Target, a bacterial CRISPR-associated protein of the Csx3 family: MSEIVIDMRQIYEGDQAKIKDIPDYIKKALELAGEGNEIILTGQGPIWLYLKIAHALHGKAVKLIYRSPVTGDIVIFDHSPY

Starting antibody Fv: VH: EVQLVQSGAEVKKPGSSVKVSCKASGGSFSQSGFSWVRQAPGQGLEWMGVIYPINGYENYAQKFQGRVTITADESTSTAYMELSSLRSEDTAVYYCARQEANGTGLEMKYWGQGTLVTVSS VL: NFMLTQPHSVSESPGKTVTISCTRSSGAISLYSVQWYQQRPGSAPTTVIYENKKRYSGVPDRFSGSIDSSSNSASLTISGLKTEDEADYYCQSFDYTIMRYVFGGGTKLTVL

In silico complex, binder last:
């Protein structure tokens, strides 16, 4: 189990994320996340992209954290055995 | 109209503490972020830390961890920065800076006039 | 983490155009917002550019921001230079890895 940081800007290119590209974004997020890891989602990106990626990772990540300049680290879910 | 008005200049001895105030007007105080940025004479801008009063989030630059405390008083719409164990290298102008309510938290939009803190024996 | 490097000084004549660079040491600059601040002598900074190229109300449109991926740099361009533009200019970005606001070293613009 590793701690993996996924920055939204690793997911999409250009000035704006595009809704039509969601399947590609999810595929890339899953590849970066692997399975059974602690994932930190961070970086500049739209709310809908964060939501789509978080949903896709629910059955893959052991723990998911949102990291923001405004809030710091917020645990989204924690499926660790404790 | 958003304004940030800081307390007046201070002269301090090494080893003492200073607490600078930043009174905000306009907008939502509690939902805004308040950063403190200092500038030593002839030097550039150096970020010290931020507070977001609504959620109580505080974040400090590692250089100042343990010496700086940033607080906010919602009843007076005032942010504070306290720096302890002062040294001559802490002589600088201290700025408060306001970040947009419900924004990205990435930029300082409004700046206070600055407070000169001089540390000398 | 990363550093933002700016030239120490630039100068140009009134009416001309100047460009101030801001080079990021690691990670792609195009992926993260860059802000620009103006600080006139004896004054507090003011924000002139946010999100790479956006201006706040009241900032003249002769101030523009851009990103060059090939040099991994941001630029502040000031056209139609006026003597009132003589100031220090700082770029800034946020480091999501260490959760820090990173300023460039600043560039002194002299209008001769």
């Amino acid at each position: 189990m590793s701690e993996i940081v996924i920055d939204m800007r690793q997911i999409y290119e250009g000035d704006q994320a595009k809704i039509k590209d969601i399947p590609d974004y999810i595929k890339k997020a899953l590849e970066l996340a692997g399975e059974g890891n602690e994932i930190i989602l961070t970086g500049q990106g739209p709310i809908w992209l964060y939501l789509k990626i978080a949903h896709a990772l629910h059955g893959k990540a052991v723990k998911l954290i949102y990291r923001s300049p405004v809030t710091g680290d917020i645990v989204i879910f924690d499926h660790s055995p404790y | 109209e958003v304004q940030l008005v800081q307390s007046g200049a201070e002269v301090k001895k090494p080893g003492s503490s200073v607490k600078v105030s930043c009174k905000a007007s306009g907008g939502s105080f509690s939902q805004s972020g308040f950063s403190w940025v200092r500038q030593a004479p002839g030097q550039g801008l150096e970020w010290m830390g931020v507070i977001y009063p609504i959620n109580g989030y505080e974040n400090y630059a590692q250089k100042f961890q343990g010496r700086v405390t940033i607080t906010a008083d919602e009843s007076t719409s005032t942010a504070y920065m306290e720096l302890s164990s002062l040294r001559s290298e802490d002589t600088a102008v201290y700025y408060c800076a306001r970040q947009e309510a419900n924004g990205t938290g990435l930029e300082m939009k409004y700046w206070g006039q600055g407070t000169l803190v001089t540390v000398s024996s | 983490n990363f550093m933002l490097t700016q030239p120490h000084s630039v100068s140009e004549s009134p009416g001309k155009t100047v460009t101030i660079s801001c080079t990021r040491s690691s990670g792609a600059i195009s992926l993260y917002s860059v802000q620009w601040y103006q600080q006139r002598p004896g004054s507090a900074p003011t924000t002139v550019i946010y999100e790479n190229k956006k201006r706040y109300s009241g900032v003249p449109d002769r101030f523009s921001g851009s990103i060059d991926s090939s040099s991994n740099s941001a630029s502040l361009t000031i056209s139609g230079l006026k003597t009132e533009d003589e100031a220090d200019y700082y770029c800034q970005s946020f480091d999501y890895t260490i959760m820090r606001y990173v300023f460039g070293g600043g560039t002194k613009l002299t209008v001769l």

The site ran from target strand residue D7 and helix residue R9, across T42 to Q44, to the stretch from R67 to G72, where P69 and V70 sit in a loop. Binder residues are always marked heavy or light and are numbered sequentially along each chain; unmarked residues belong to the target. Nothing was measured: the complexes were predicted, and effects on binding were inferred from how their interfaces scored. Each variant was compared with the reference, the best design so far.

The first variant combined heavy Y52H in CDR-H2 and heavy L106N in CDR-H3, whose original side chains rested against V70 and Q44, respectively. It scored below the starting design. The histidine kept V70 and hydrogen-bonded to its backbone, but the asparagine only grazed Q44 and P69. Lost nonpolar packing may have outweighed the new bonding.

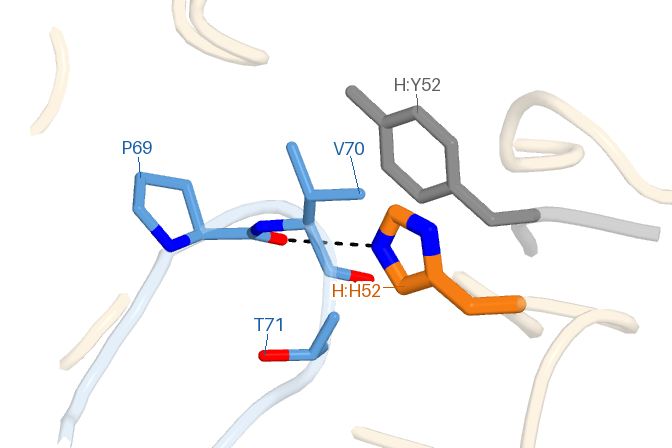
Heavy Y52H near P69, V70 and T71, with the old side chain gray, the new one orange and target residues blue. The close-ups each come from a single predicted structure, whose polar contacts are dashed; the description keeps to bonds found in a majority of the models.

Next came light L31D in CDR-L1, where leucine contacted R9, and light Y96S in CDR-L3, where tyrosine covered T42, G43, Q44 and P69. Predicted affinity decreased sharply. The aspartate formed a salt bridge with R9 and the serine hydrogen-bonded to D7 and R67, but of the ring's partners only T42 remained. Polar contacts apparently could not replace broad packing.

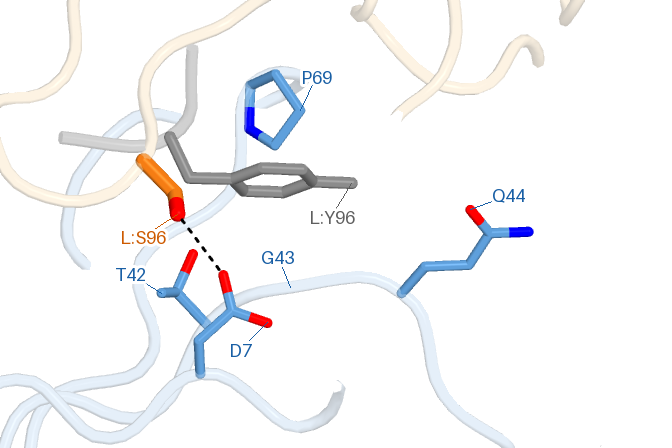
Light Y96S with D7, T42, G43, Q44 and P69.

Heavy G103E replaced a CDR-H3 glycine that skimmed V70, while light Y96F removed the hydroxyl from the ring over T42 to Q44 and P69. The pair was predicted to improve binding and became the reference. Phenylalanine retained the ring's contacts, glutamate stayed marginal, and the light T97 backbone gained a hydrogen bond to R67. The hydroxyl seemed dispensable, though neither replacement was isolated.

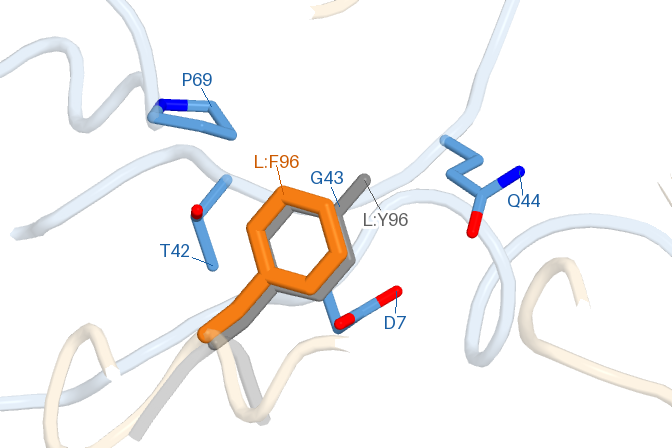
Light Y96F with D7, T42, G43, Q44 and P69.

Heavy A101I enlarged a CDR-H3 residue at the edge of V70, and light S33T altered a CDR-L1 serine that hydrogen-bonded to Q44 through both backbone and side chain. This variant scored below the reference. Isoleucine packed against V70, but threonine kept only the backbone bond, and light F96 lost T42. The added methyl may have misaligned the hydroxyl.

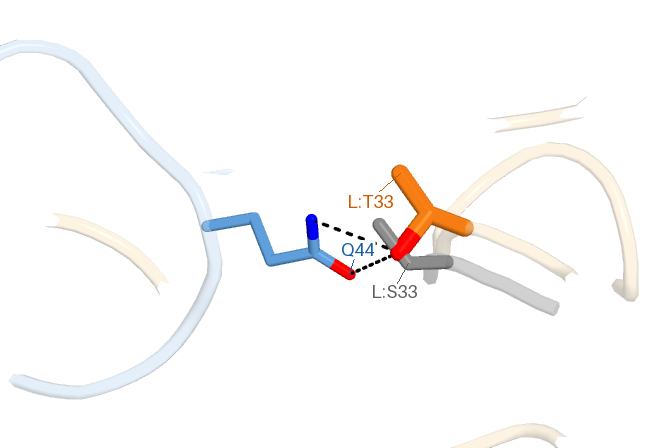
Light S33T beside Q44.

Heavy T104N, light F94R and light F96Y were tried together. The CDR-H3 threonine had brushed P69 and V70, while both CDR-L3 rings lay against P69, light F96 also covering T42 to Q44. Predicted binding was severely impaired. No reliable pose emerged, so contacts could not be read. Since tyrosine had been accommodated at light 96 before, suspicion fell on the other replacements, particularly the charge beside P69.

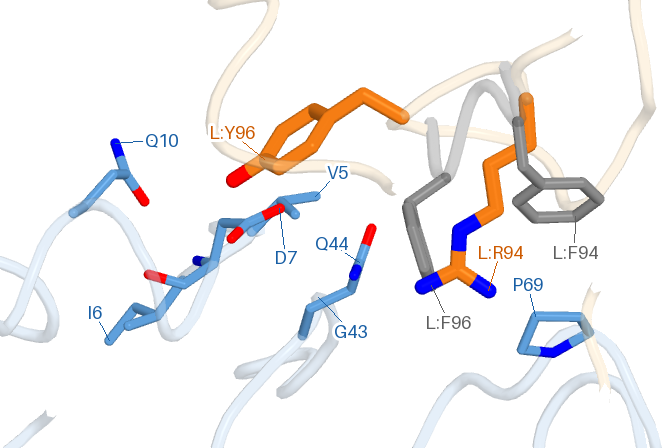
Light F96Y and light F94R laid onto the reference pose, with target residues including D7, Q44 and P69.

Heavy G105V changed a CDR-H3 glycine in faint contact with P69 and V70, and light L31W enlarged the leucine on R9. Predicted affinity was essentially unchanged. Tryptophan stayed on R9, while valine found no stable partner. Heavy E103 gained a hydrogen bond to S68, but light T97 lost its bond to R67 and light F96 lost T42, so gains and losses may have cancelled. Neither replacement was kept.

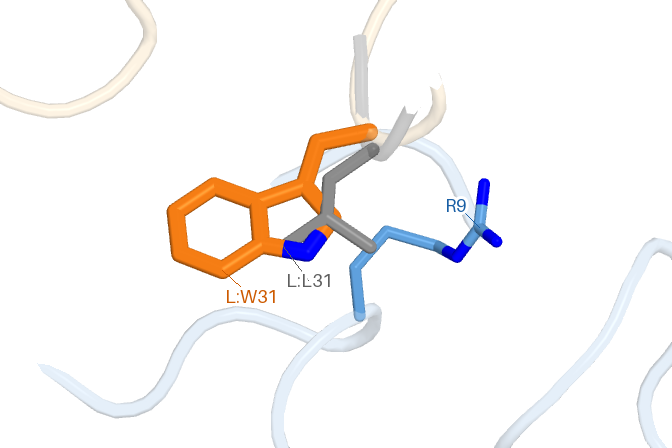
Light L31W beside R9.

Light F94M, alone, exchanged a ring on P69 for a flexible hydrophobic chain. It scored far below the reference, and the complex could not be modelled with confidence. Hydrophobicity alone appeared insufficient; proline often stacks favorably against a flat aromatic face.

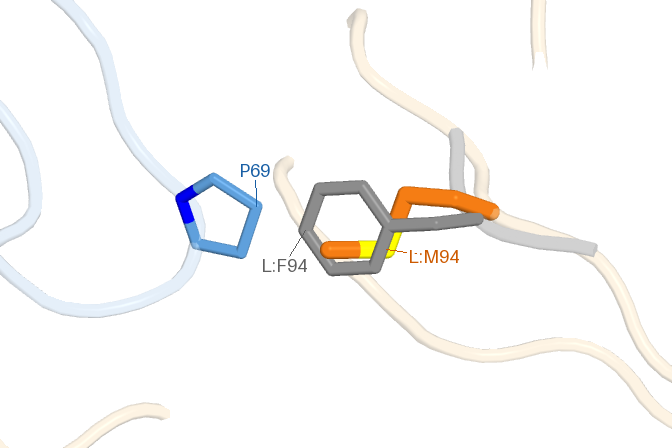
Light F94M laid onto the reference pose beside P69.

Heavy Y52F and light F94N altered the rings against V70 and P69, respectively. A large decrease in predicted affinity followed, again without a dependable pose. Every variant lacking the light F94 ring had behaved this way, making its removal the likelier cause.

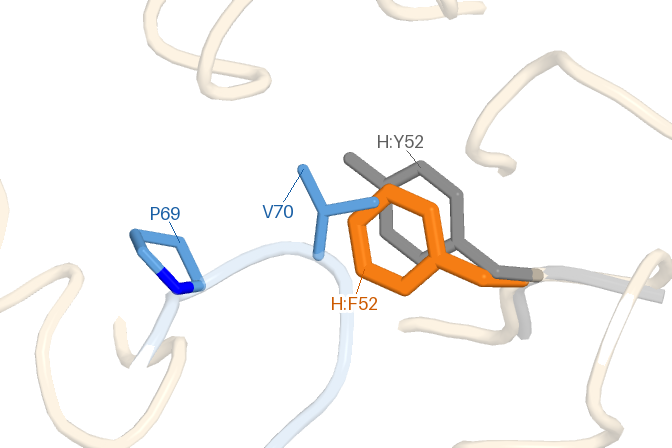
Heavy Y52F laid onto the reference pose near P69 and V70.

Heavy Y52W put a larger ring in place of the tyrosine on V70. The variant scored about level with the reference and was not adopted. Tryptophan preserved the packing and added a hydrogen bond to the P69 backbone, suggesting room for extra bulk but little reward for it.

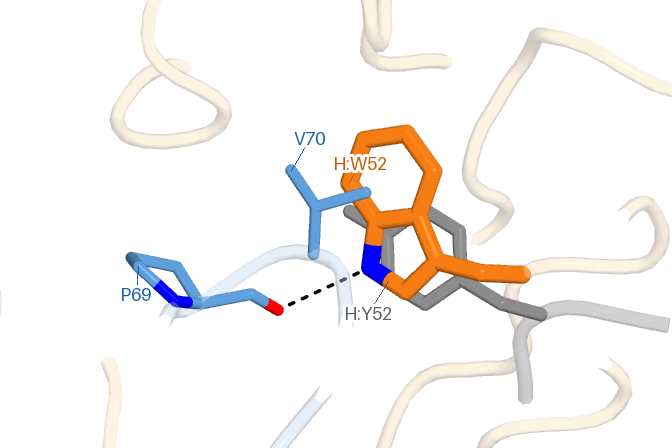
Heavy Y52W with P69 and V70.

Heavy Y57L replaced the CDR-H2 tyrosine lying along V70, T71 and G72. This was predicted to impair binding. Leucine scarcely reached G72 and D73, and heavy N55 lost its hydrogen bond to the V70 backbone. New contacts from heavy G33 and heavy Y52 apparently did not make up for the broad ring.

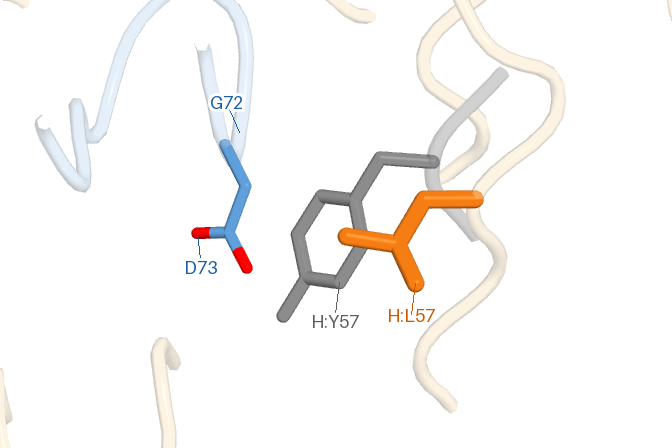
Heavy Y57L near G72 and D73, with the old binder laid onto the new pose.

Light L31W was then made alone, at the leucine touching R9. Predicted affinity increased, and this became the reference. The indole spanned R9 and Q10, probably offering the helix more surface than leucine could. The comparison implied that heavy G105V had masked this benefit earlier.

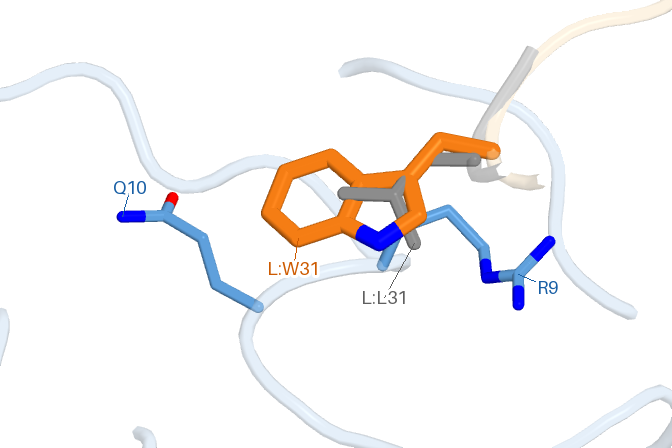
Light L31W with R9 and Q10.

Heavy Y52F and heavy Y57R changed both tyrosines on V70, the latter also covering T71 and G72. The result fell far below the reference. The pose shifted: phenylalanine spread over P69 to G72, arginine held no lasting contact, and light W31 lost Q10. Removing the heavy Y57 ring plausibly contributed, although the replacements were not separated.

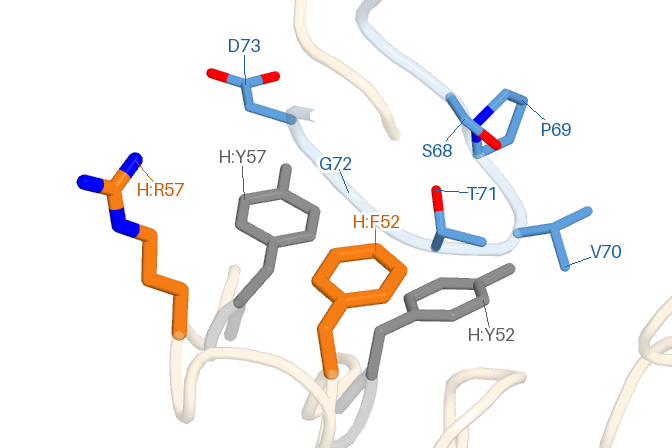
Heavy Y52F and heavy Y57R along S68 to D73, with the old binder laid onto the new pose.

Heavy Y57F, light Y32N and light M99A followed. The heavy tyrosine had covered V70 to G72, the light tyrosine had hydrogen-bonded to D7 and leaned on D7 and Q44, and the CDR-L3 methionine had touched R67 and S68. Together they decreased predicted affinity. Phenylalanine moved to G72 and D73, asparagine hardly met Q44, and alanine kept only R67. Heavy N55 also lost its V70 bond, so the cost may have been spread across several positions.

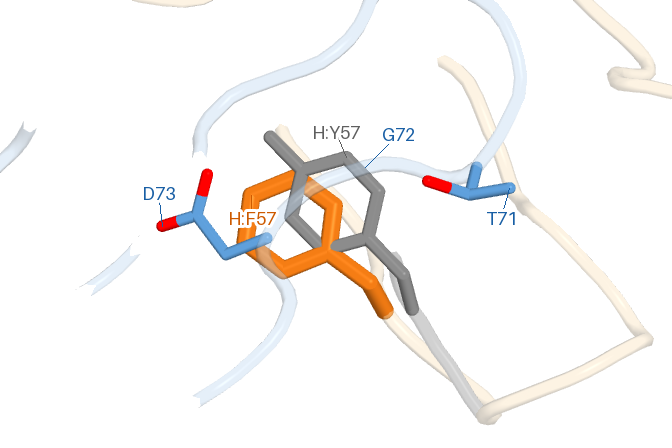
Heavy Y57F near T71, G72 and D73, with the old binder laid onto the new pose.

Another variant combined light S30I, light Y32N and light T97S. The original serine and threonine had hydrogen-bonded through their backbones to R9 and R67, respectively, and the tyrosine had engaged D7 and Q44. It scored above the reference, and all three replacements were carried forward. In CDR-L1, isoleucine added packing against R9 while keeping the backbone bond, and asparagine hydrogen-bonded to Q44. Light S97 had no persistent contact, but light M99 reached P69. The gains plausibly outweighed the lost bonds, though no single replacement could be credited.

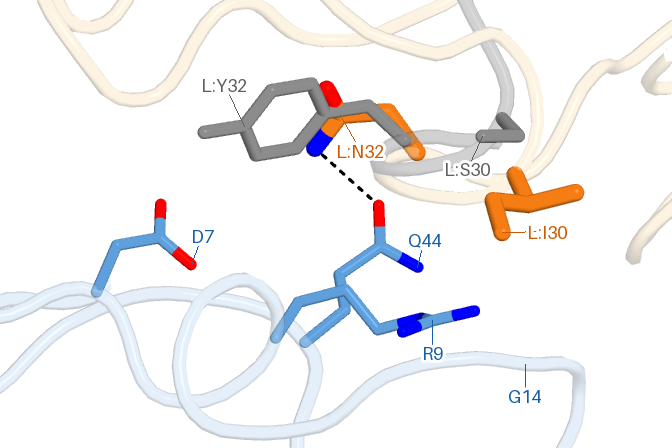
Light Y32N and light S30I with D7, R9, G14 and Q44.

Heavy Y57R was tested by itself, replacing the ring across V70 to G72. Predicted affinity decreased. Arginine settled on no target residue, and although heavy Y52 extended to T71 and G72, CDR-L1 lost contacts with R9, Q10 and Q44. The tyrosine seemed to help seat the whole Fv.

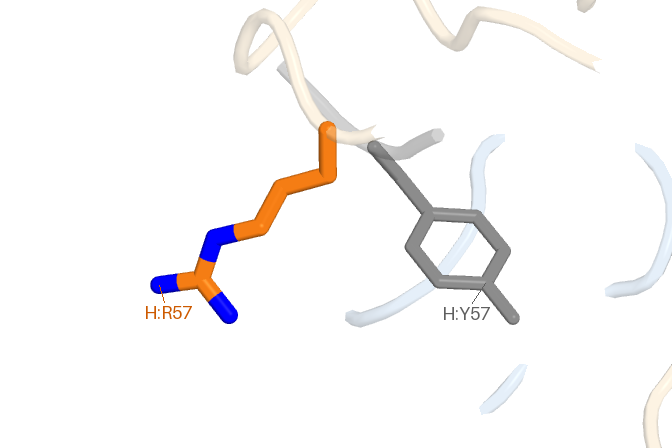
Heavy Y57R, with the old binder laid onto the new pose.

Heavy T104M, heavy L106S and light W31T replaced a threonine grazing P69 and V70, the leucine on Q44 and the tryptophan on R9 and Q10. They were predicted to impair binding greatly. Methionine took up packing against Q44, serine disengaged, threonine reached only R9, and light N32 lost its Q44 bond. Shrinking two large hydrophobic side chains probably cost more than heavy E103 recovered through new hydrogen bonds to Y66 and S68.

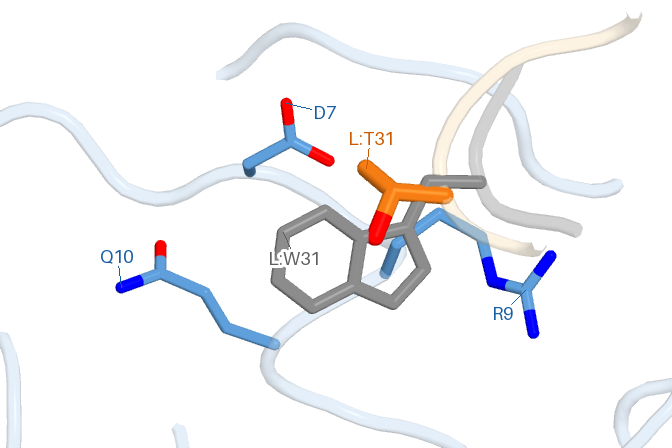
Light W31T with D7, R9 and Q10.

Heavy Y57R was paired with light W31L, exchanging the rings over V70 to G72 and over R9 and Q10. The variant scored below the reference. Arginine again lacked a stable partner, leucine touched only R9, and light N32 lost its bond to Q44. This fitted a preference for aromatics at both positions, although heavy Y57R alone had already lowered predicted affinity.

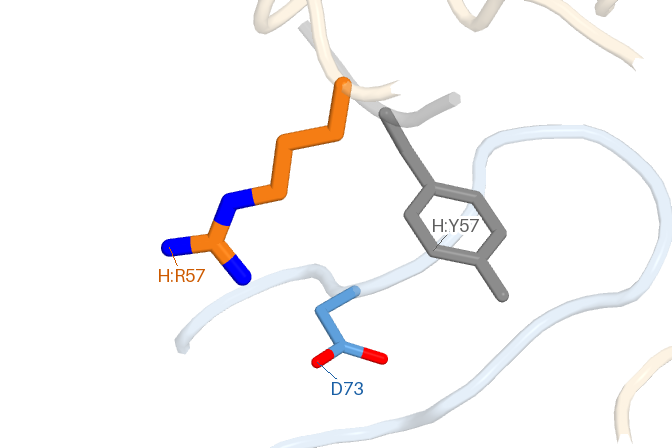
Heavy Y57R near D73, with the old binder laid onto the new pose.

The best design carried heavy G103E with light S30I, light L31W, light Y32N, light Y96F and light T97S. It scored far above the start and had a confidently predicted interface.

Final sequence: VH: EVQLVQSGAEVKKPGSSVKVSCKASGGSFSQSGFSWVRQAPGQGLEWMGVIYPINGYENYAQKFQGRVTITADESTSTAYMELSSLRSEDTAVYYCARQEANETGLEMKYWGQGTLVTVSS VL: NFMLTQPHSVSESPGKTVTISCTRSSGAIIWNSVQWYQQRPGSAPTTVIYENKKRYSGVPDRFSGSIDSSSNSASLTISGLKTEDEADYYCQSFDFSIMRYVFGGGTKLTVL

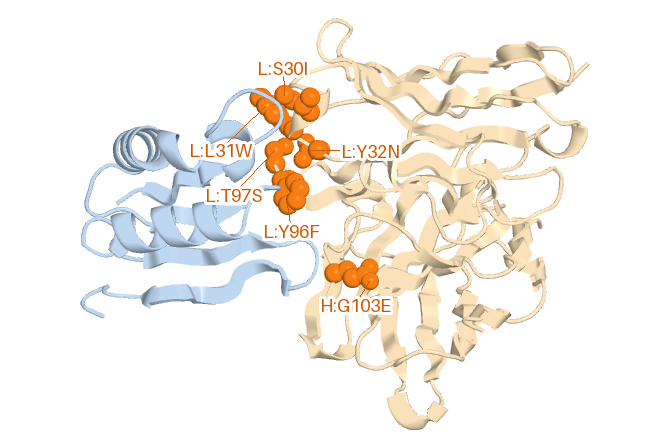
The whole final complex, with the target pale blue, the binder pale orange and side chains that differ from the start as orange spheres.

Against this target, the predictions favored aromatic rings around the P69 and V70 loop: phenylalanine at light 94 above all, phenylalanine at light 96 extending over T42 to Q44, tyrosine at heavy 57, and tyrosine or tryptophan at heavy 52. At the R9 and Q10 helix they favored tryptophan at light 31, with isoleucine at light 30 supported only in combination. In the best model, Q44 was held by small hydrogen-bonding side chains at light 32 and light 33 and by leucine at heavy 106, while light M99 covered R67 to P69 and heavy N55 bonded to the V70 backbone. The predictions argued against removing the ring at light 94 or heavy 57, and against trading broad packing for small polar or charged side chains, even when these brought new hydrogen bonds or a salt bridge.